# Fitting a nanobody to a VRR-NUC domain protein

An arginine stands on one helix of our target, a VRR-NUC domain-containing protein. It offers a binder two kinds of chemistry: a charged tip that donates hydrogen bonds, and a hydrocarbon stem to lean against. The structures we examine are models, and every effect on binding is a computed estimate that no experiment has checked.

Here is the target: MGSTLMTKEGRVQKYAKDRFEALGGLVRKLSYEGRSGAPDLLVILPGGIVWFVEVKKDENTKPDPHQLREHERMRKRGANVFVVGSFKQVDDLIASYYS

Here is our starting nanobody: QVQLVESGGGLVQAGGSLRLSCAASGFTFSLAVAHWYRQAPGKEREWVAAIGRKGRRKHYADSVKGRFTISRDNAKNTVYLQMNSLKPEDTAVYYCNVVDLPYMIPPKKYWGQGTQVTVSA

Modelled complex:
Amino acid sequence: MGSTLMTKEGRVQKYAKDRFEALGGLVRKLSYEGRSGAPDLLVILPGGIVWFVEVKKDENTKPDPHQLREHERMRKRGANVFVVGSFKQVDDLIASYYS
Amino acid sequence: QVQLVESGGGLVQAGGSLRLSCAASGFTFSLAVAHWYRQAPGKEREWVAAIGRKGRRKHYADSVKGRFTISRDNAKNTVYLQMNSLKPEDTAVYYCNVVDLPYMIPPKKYWGQGTQVTVSA
Repeated sequence: MGSTLMTKEGRVQKYAKDRFEALGGLVRKLSYEGRSGAPDLLVILPGGIVWFVEVKKDENTKPDPHQLREHERMRKRGANVFVVGSFKQVDDLIASYYS
Repeated sequence: QVQLVESGGGLVQAGGSLRLSCAASGFTFSLAVAHWYRQAPGKEREWVAAIGRKGRRKHYADSVKGRFTISRDNAKNTVYLQMNSLKPEDTAVYYCNVVDLPYMIPPKKYWGQGTQVTVSA
């Protein structure tokens, strides 16, 4: 049942994964051991580029407060942390980064 | 019909230079991310360089940094690879690859036929 009907978030995640892989990326689901707030996806792109990508069901869904705090800690150290909630946001991320 | 045609390969002595071109047609080239890959005999295809759609962001494999330069001319629908200080280890078939991104489901990757680069000692 669940495998034949993806959630909105699941559709955005698949779209993102397929796009990142088409760019030559390695995509992995990310979780922390013993800590919350990990972005959903670790993406390693050709050239050693690392993205952390949080996936939401729509453009209006923001990360939870604990996710936002972790994202800020990561960004303060120079990590590429992105939030996408639609096919358009995935495409815009790639277009903006690969300008 | 998408077409990618590589050219500019050949035989060159170590230390020499070549400029590869990849002419693109059949899609909106200015919206695509472009890559160069290469494949030596008996080896897996390896990534060499990438260039963003406006030519501003460029990335290189460590093995070619400082020697190779990727560029593009969107008015001519062409991506280039300038290869300087060539080494025998650079001997391979070089392929351009473009990724046609917006709203393509599934995403499409397009490859050229390749151009041979041979670097003699």

Numbering runs sequentially along each chain, without an antibody scheme. Our arginine is target R19. The binder's CDR3 loop covers it and the nearby helical surface, while CDR2 lies along the target's tail, which ends at S99. Each candidate makes one or two swaps in the best binder so far, the incumbent, and is judged against it.

## L to D at position 101, P to E at position 107

For these two swaps, the model predicts severely impaired binding. Binder L101 rests against target I94 and hydrogen-bonds through its backbone to R19, while binder P107 lies across target D18, R19 and A22. The candidate cannot be placed reliably. Two carboxylates probably suit these packing sites poorly, though we cannot separate their effects.

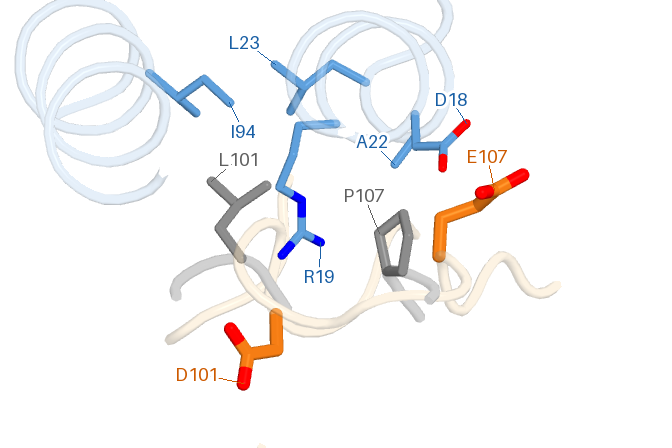
L to D at position 101 and P to E at position 107, with old side chains gray, new ones orange, and target D18, R19, A22, L23 and I94 blue. The close-ups each come from a single predicted structure, whose polar contacts are dashed; the text follows the consensus of the predictions, so the two can differ.

## I to E at position 105

Following this swap, predicted binding is enhanced. Binder I105 lies against target Y15 and F87, whereas E105 makes a backbone hydrogen bond to target R19. Its neighbors adjust: the backbones of binder P102 and M104 bond to target R19 and Y15 respectively, and binder Y103 meets target F87, although some earlier hydrogen bonds disappear.

No salt bridge appears, so the benefit may come from a reseated loop. We carry E105 forward.

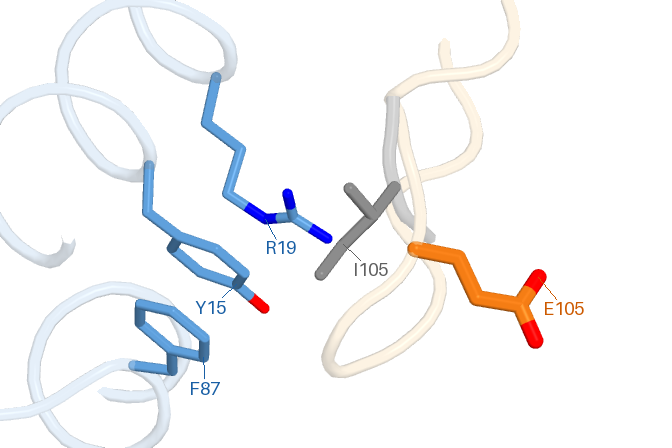
I to E at position 105, beside target Y15, R19 and F87.

## G to N at position 55, V to I at position 99

With these swaps, we expect the binder to hold less tightly. Binder G55 grazes target S99, but N55 finds no lasting partner, and binder R56 and R57 lose their backbone bonds to S99. Binder V99 touches target A22 and L23; the larger isoleucine keeps only L23. Either disturbance could be responsible.

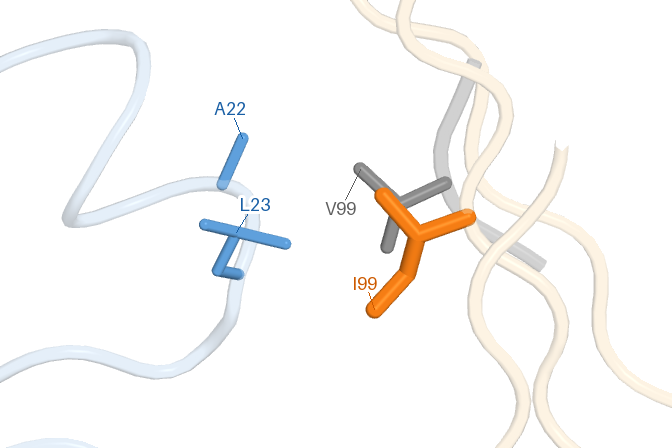
V to I at position 99, beside target A22 and L23.

## R to P at position 56, Y to R at position 103

My prediction is that this pair leaves binding about unchanged. Proline, which has no amide hydrogen, loses the backbone bond that binder R56 makes with target S99. At binder position 103, contact with target F87 and K88 gives way to a salt bridge with D91. Gains and losses may cancel, and the incumbent stays.

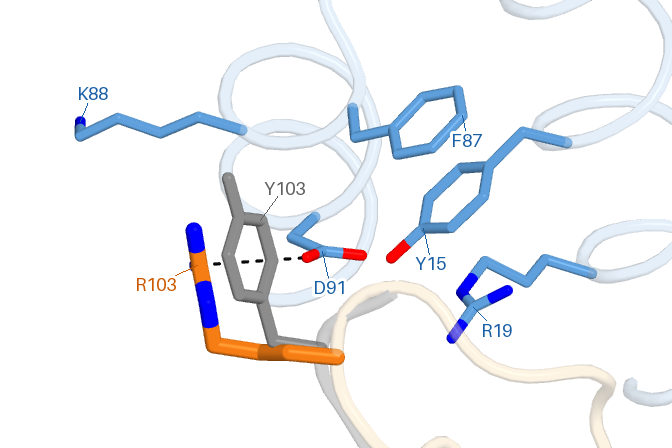
Y to R at position 103, with target F87, K88 and D91.

## R to K at position 56, L to D at position 101

In the model, these swaps strongly disfavor binding. Binder K56 preserves the backbone bond to target S99. Binder L101 nestles among target R19, L23 and I94, while aspartate keeps only R19 and forms a salt bridge with it. Both candidates carrying D101 fare badly, which suggests that an ion pair cannot repay the lost hydrophobic contact.

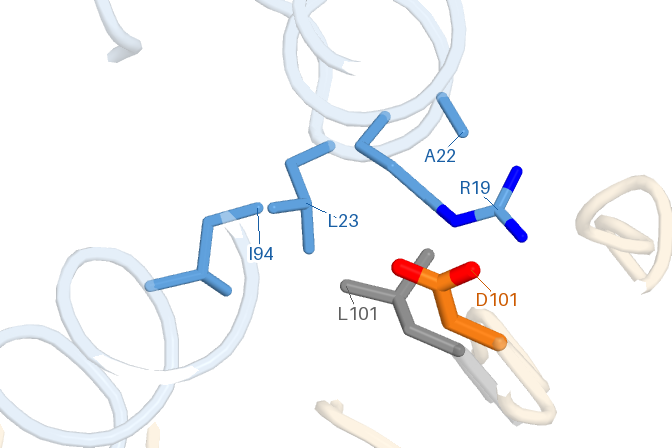
L to D at position 101, among target R19, A22, L23 and I94.

## V to P at position 99, Y to W at position 103

Relative to the incumbent, this pair makes a far poorer predicted binder. Binder V99 normally meets target A22 and L23, and binder Y103 meets target F87 and K88. No dependable arrangement emerges for the candidate. Proline might distort the loop's base, or tryptophan might crowd the helix, but we have no new contacts to tell us.

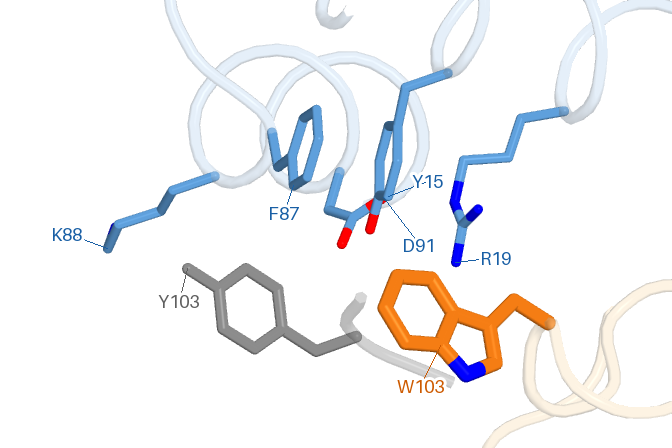
Y to W at position 103, overlaid on the earlier design's pose near target F87, K88 and D91.

## K to L at position 54

Here the model reports essentially unaltered binding. Lysine and leucine both lean on target S99, so the positive charge seems dispensable. Without a gain, we keep lysine.

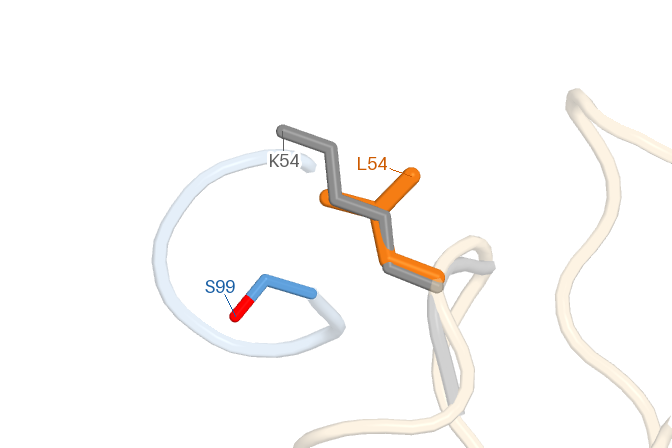
K to L at position 54, beside target S99.

## Y to N at position 103, K to F at position 109

After these swaps, computed binding is reduced. Binder N103 touches target D91 in place of F87 and K88. Binder F109 meets target A22 just as lysine does, while binder P107 slips off target D18. Arginine at position 103 also gave up the tyrosine's contacts, with no net cost in its pair, so that loss may not be the whole explanation.

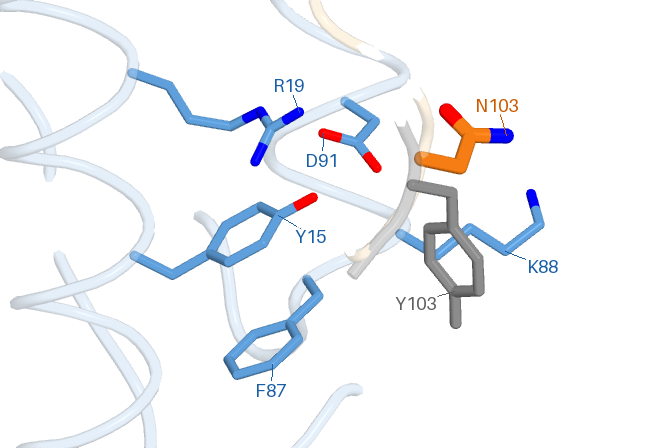
Y to N at position 103, with target F87, K88 and D91.

## R to H at position 57, M to F at position 104

This candidate is expected to bind about as tightly as the incumbent. Binder H57 retains arginine's contacts with target Y97 and S99 and adds hydrogen bonds to both. Binder F104 keeps methionine's partners, target Y15 and F87, and adds K88 and D91. Meanwhile binder V99 leaves target L23, and binder L101 leaves target I94. Those hydrophobic losses may offset the additions, and neither swap is kept.

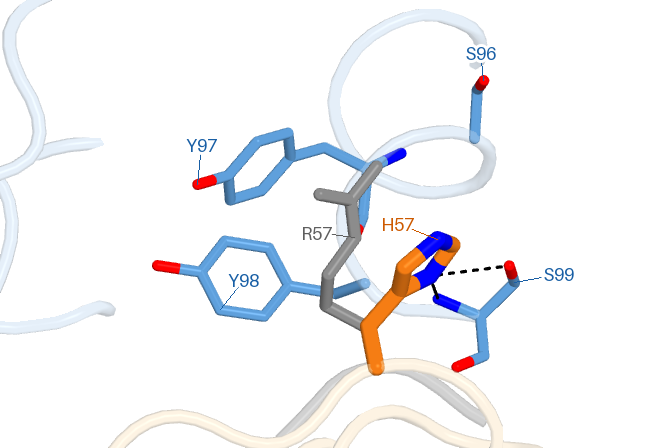
R to H at position 57, along target S96 through S99.

## R to Y at position 53

My reading of the model is that binding hardly changes. Both residues touch target A95 and pair backbone to backbone with Y98, a bond that needs no particular side chain. The incumbent keeps its arginine.

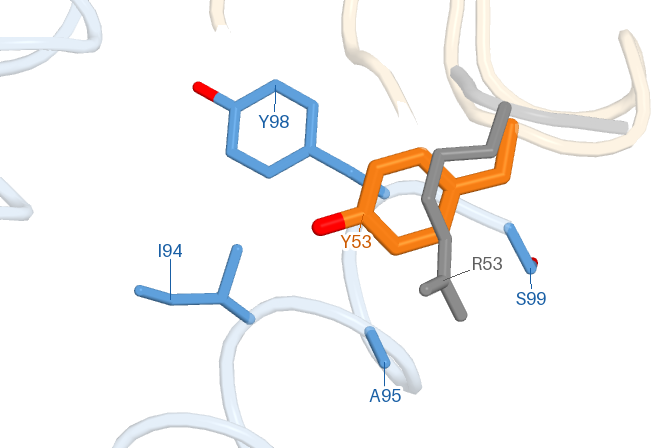
R to Y at position 53, near target I94, A95, Y98 and S99.

## E to N at position 105, P to K at position 107

Together, these CDR3 swaps weigh heavily against predicted binding. Binder N105 loses glutamate's backbone bond to target R19. Binder K107 keeps target D18 but gives up proline's hold on R19 and A22, and it brings a positive charge close to target K14. Binder L101 and P102 also let go of target R19. Repulsion and a reshaped loop are both plausible causes.

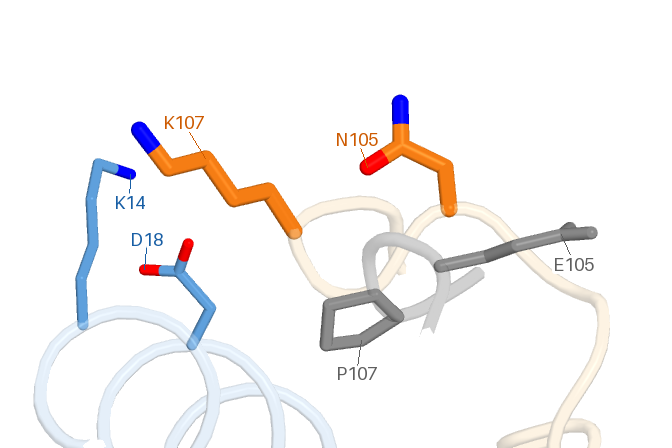
E to N at position 105 and P to K at position 107, near target K14 and D18, with the old binder overlaid on the new pose.

## Y to F at position 103

Compared with the incumbent, this swap gives a roughly equivalent binder in the model. Either ring lies against target F87 and K88, so the hydroxyl apparently contributes little. Tyrosine stays.

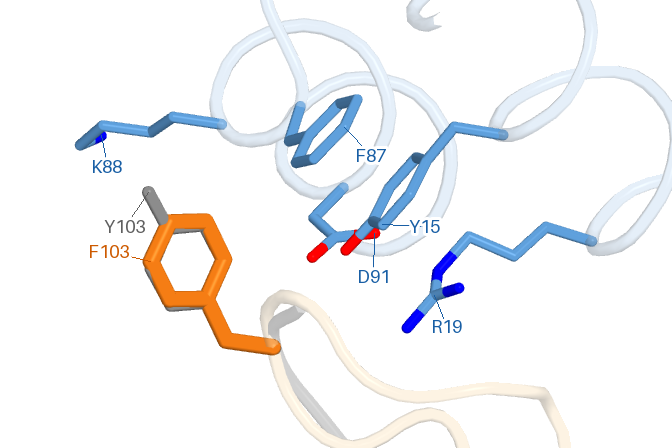
Y to F at position 103, with target F87, K88 and D91.

## Y to I at position 103

For isoleucine, the prediction is much the same binding. It leaves target F87 and K88 and only brushes Y15, R19 and D91, while contacts around the target's tail reshuffle. Even the ring seems optional, a reminder that a visible contact need not be an important one. We stay with the incumbent.

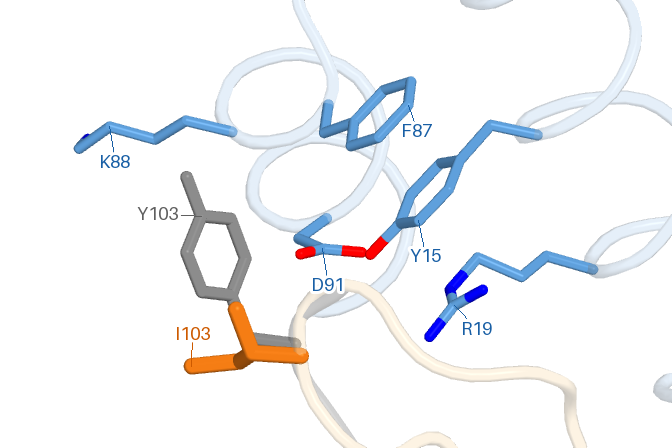
Y to I at position 103, with target Y15, R19, F87, K88 and D91.

## R to K at position 57, P to V at position 102

Following these swaps, modeled binding is enhanced. Binder K57 keeps arginine's contact with target Y97 and its backbone bond to S99, then adds packing against S99 and a hydrogen bond to the backbone of S96. Binder H59 trades target I49 for hydrogen bonds to Y97 and contact with Y98. Binder V102 bonds to target R19 through its backbone, as proline does.

Contacts with target A95 and I94 drop away. A closer fit along the tail may outweigh them, but neither swap is tested alone. Both join E105 in the new incumbent.

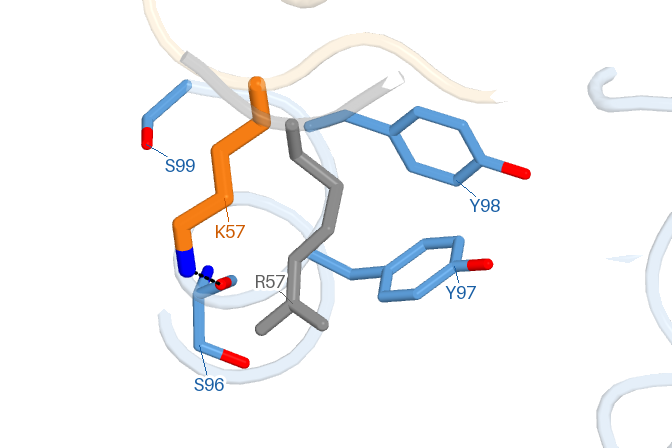
R to K at position 57, along target S96 through S99.

## V to N at position 99

With this swap, we expect a far looser hold on the target. Valine sits against target A22 and L23, and with asparagine the model finds no trustworthy placement. The two are similar in size, so the likely problem is a polar amide facing side chains that cannot hydrogen-bond to it.

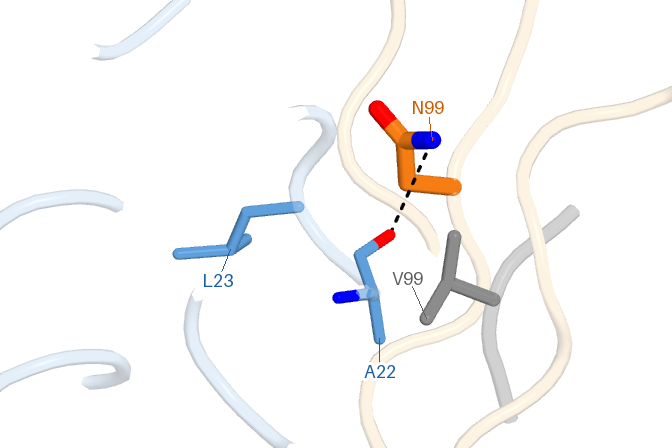
V to N at position 99, beside target A22 and L23.

## P to D at position 107

My prediction is that this swap greatly weakens binding. Proline spans target D18, R19 and A22, whereas aspartate merely skims D18. Farther away, binder K57 and H59 lose hydrogen bonds to the target's tail. Despite some new contacts elsewhere, replacing a rigid nonpolar ring with an acid beside another acid appears costly.

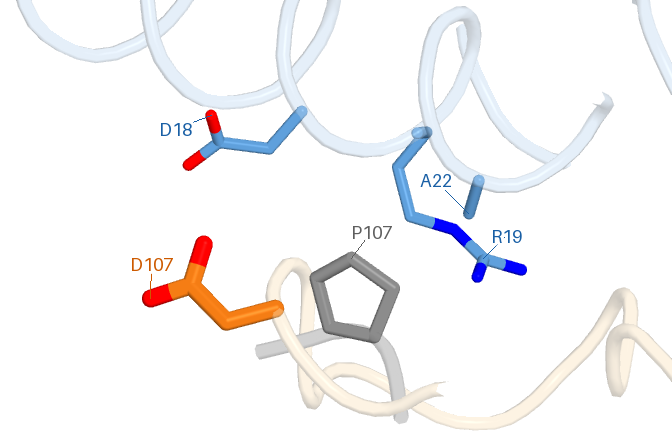
P to D at position 107, beside target D18, R19 and A22.

## G to L at position 52, K to F at position 109

These interface swaps strongly disfavor computed binding. Binder G52 lies just within reach of target Y98 and S99, and binder K109 rests on target A22. The candidate has no reliable bound arrangement. Leucine may crowd the tail, but F109 also appeared in an earlier losing pair and could share the blame.

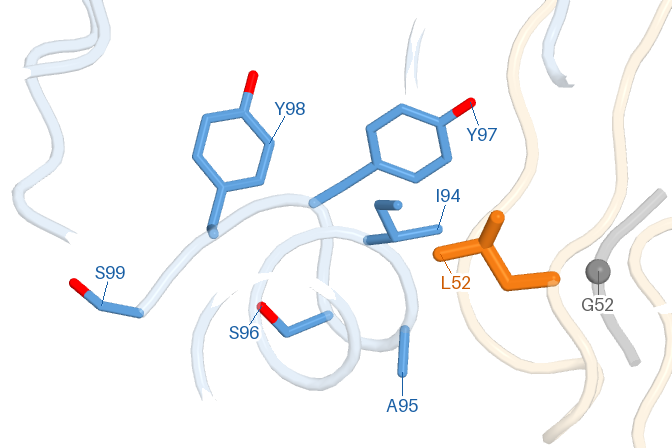
G to L at position 52, along target I94 through S99.

## G to I at position 52

Against the incumbent, this swap makes a much poorer predicted binder. Isoleucine presses on target Y98, which glycine scarcely reaches. However, binder R53 and R56 lose their backbone bonds to target Y98 and S99 respectively, and binder K54 loses its contact with that serine. The added bulk seems to wedge CDR2 away from the tail.

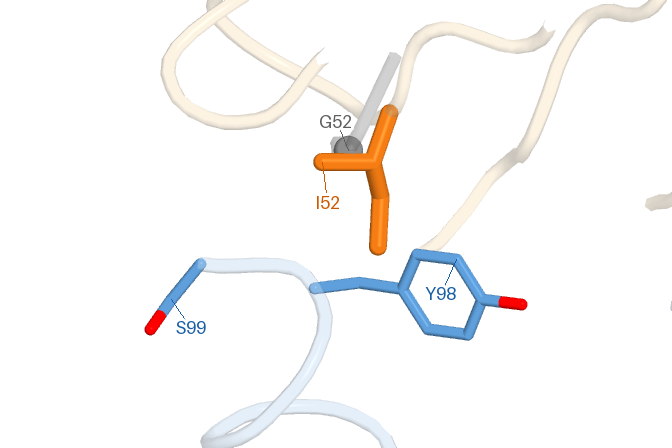
G to I at position 52, beside target Y98 and S99.

## G to H at position 52, V to W at position 99

For this pair, the model predicts severely impaired binding. Rings replace the glycine beside target Y98 and S99 and the valine on target A22 and L23, and no convincing complex results. Crowding at either site would fit what we have seen.

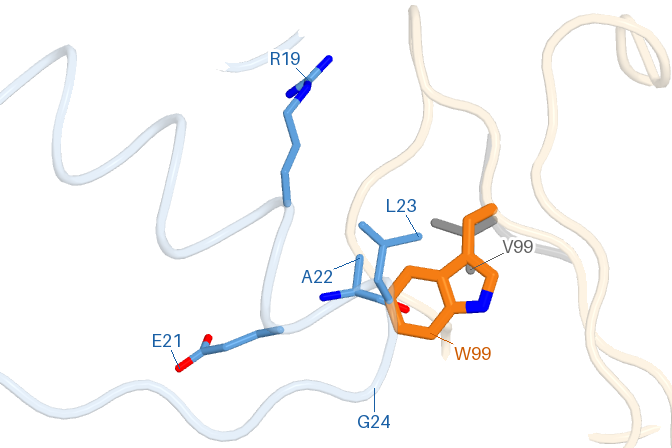
V to W at position 99, overlaid on the earlier design's pose near target R19, A22 and L23.

## What this target wants from a binder

The best design overall carries I to E at position 105, R to K at position 57 and P to V at position 102. It is predicted to bind far better than the start, with a confidently modeled interface.

Here is its sequence: QVQLVESGGGLVQAGGSLRLSCAASGFTFSLAVAHWYRQAPGKEREWVAAIGRKGRKKHYADSVKGRFTISRDNAKNTVYLQMNSLKPEDTAVYYCNVVDLVYMEPPKKYWGQGTQVTVSA

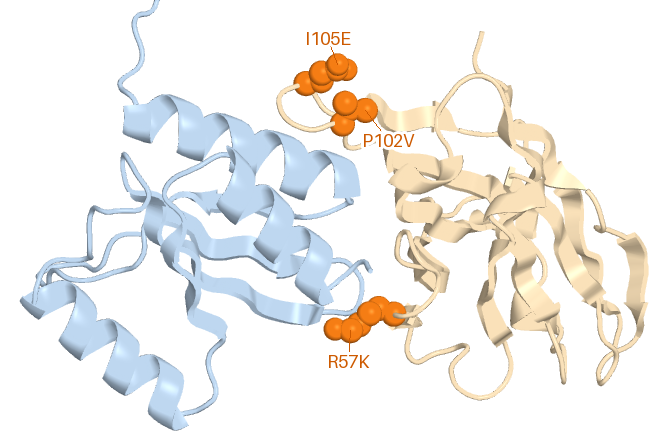
The whole final complex, with the target pale blue, the binder pale orange, and side chains that differ from the start as orange spheres.

On the helix bearing target R19, A22 and L23, the predictions favor nonpolar side chains of modest size: binder V99, L101 and P107. Every candidate that alters one of them loses ground. Target R19 takes its hydrogen bonds from the binder's backbone at V102 and E105, and glutamate is preferred to isoleucine at that second position.

Along the target's tail, they favor backbone pairing through binder positions 53, 56 and 57, with glycine at 52 apparently leaving room and K57 and H59 adding hydrogen bonds. Binder V33 on target L23 and Y98, and binder W47 on target P46 and G47, add nonpolar contact, though neither is varied. Binder positions 53, 54 and 103 tolerate the single swaps tried.

The predictions advise against bulk at binder position 52, polarity or extra size at 99, and charge at 101 or 107, even when the swap offers a new contact or a salt bridge.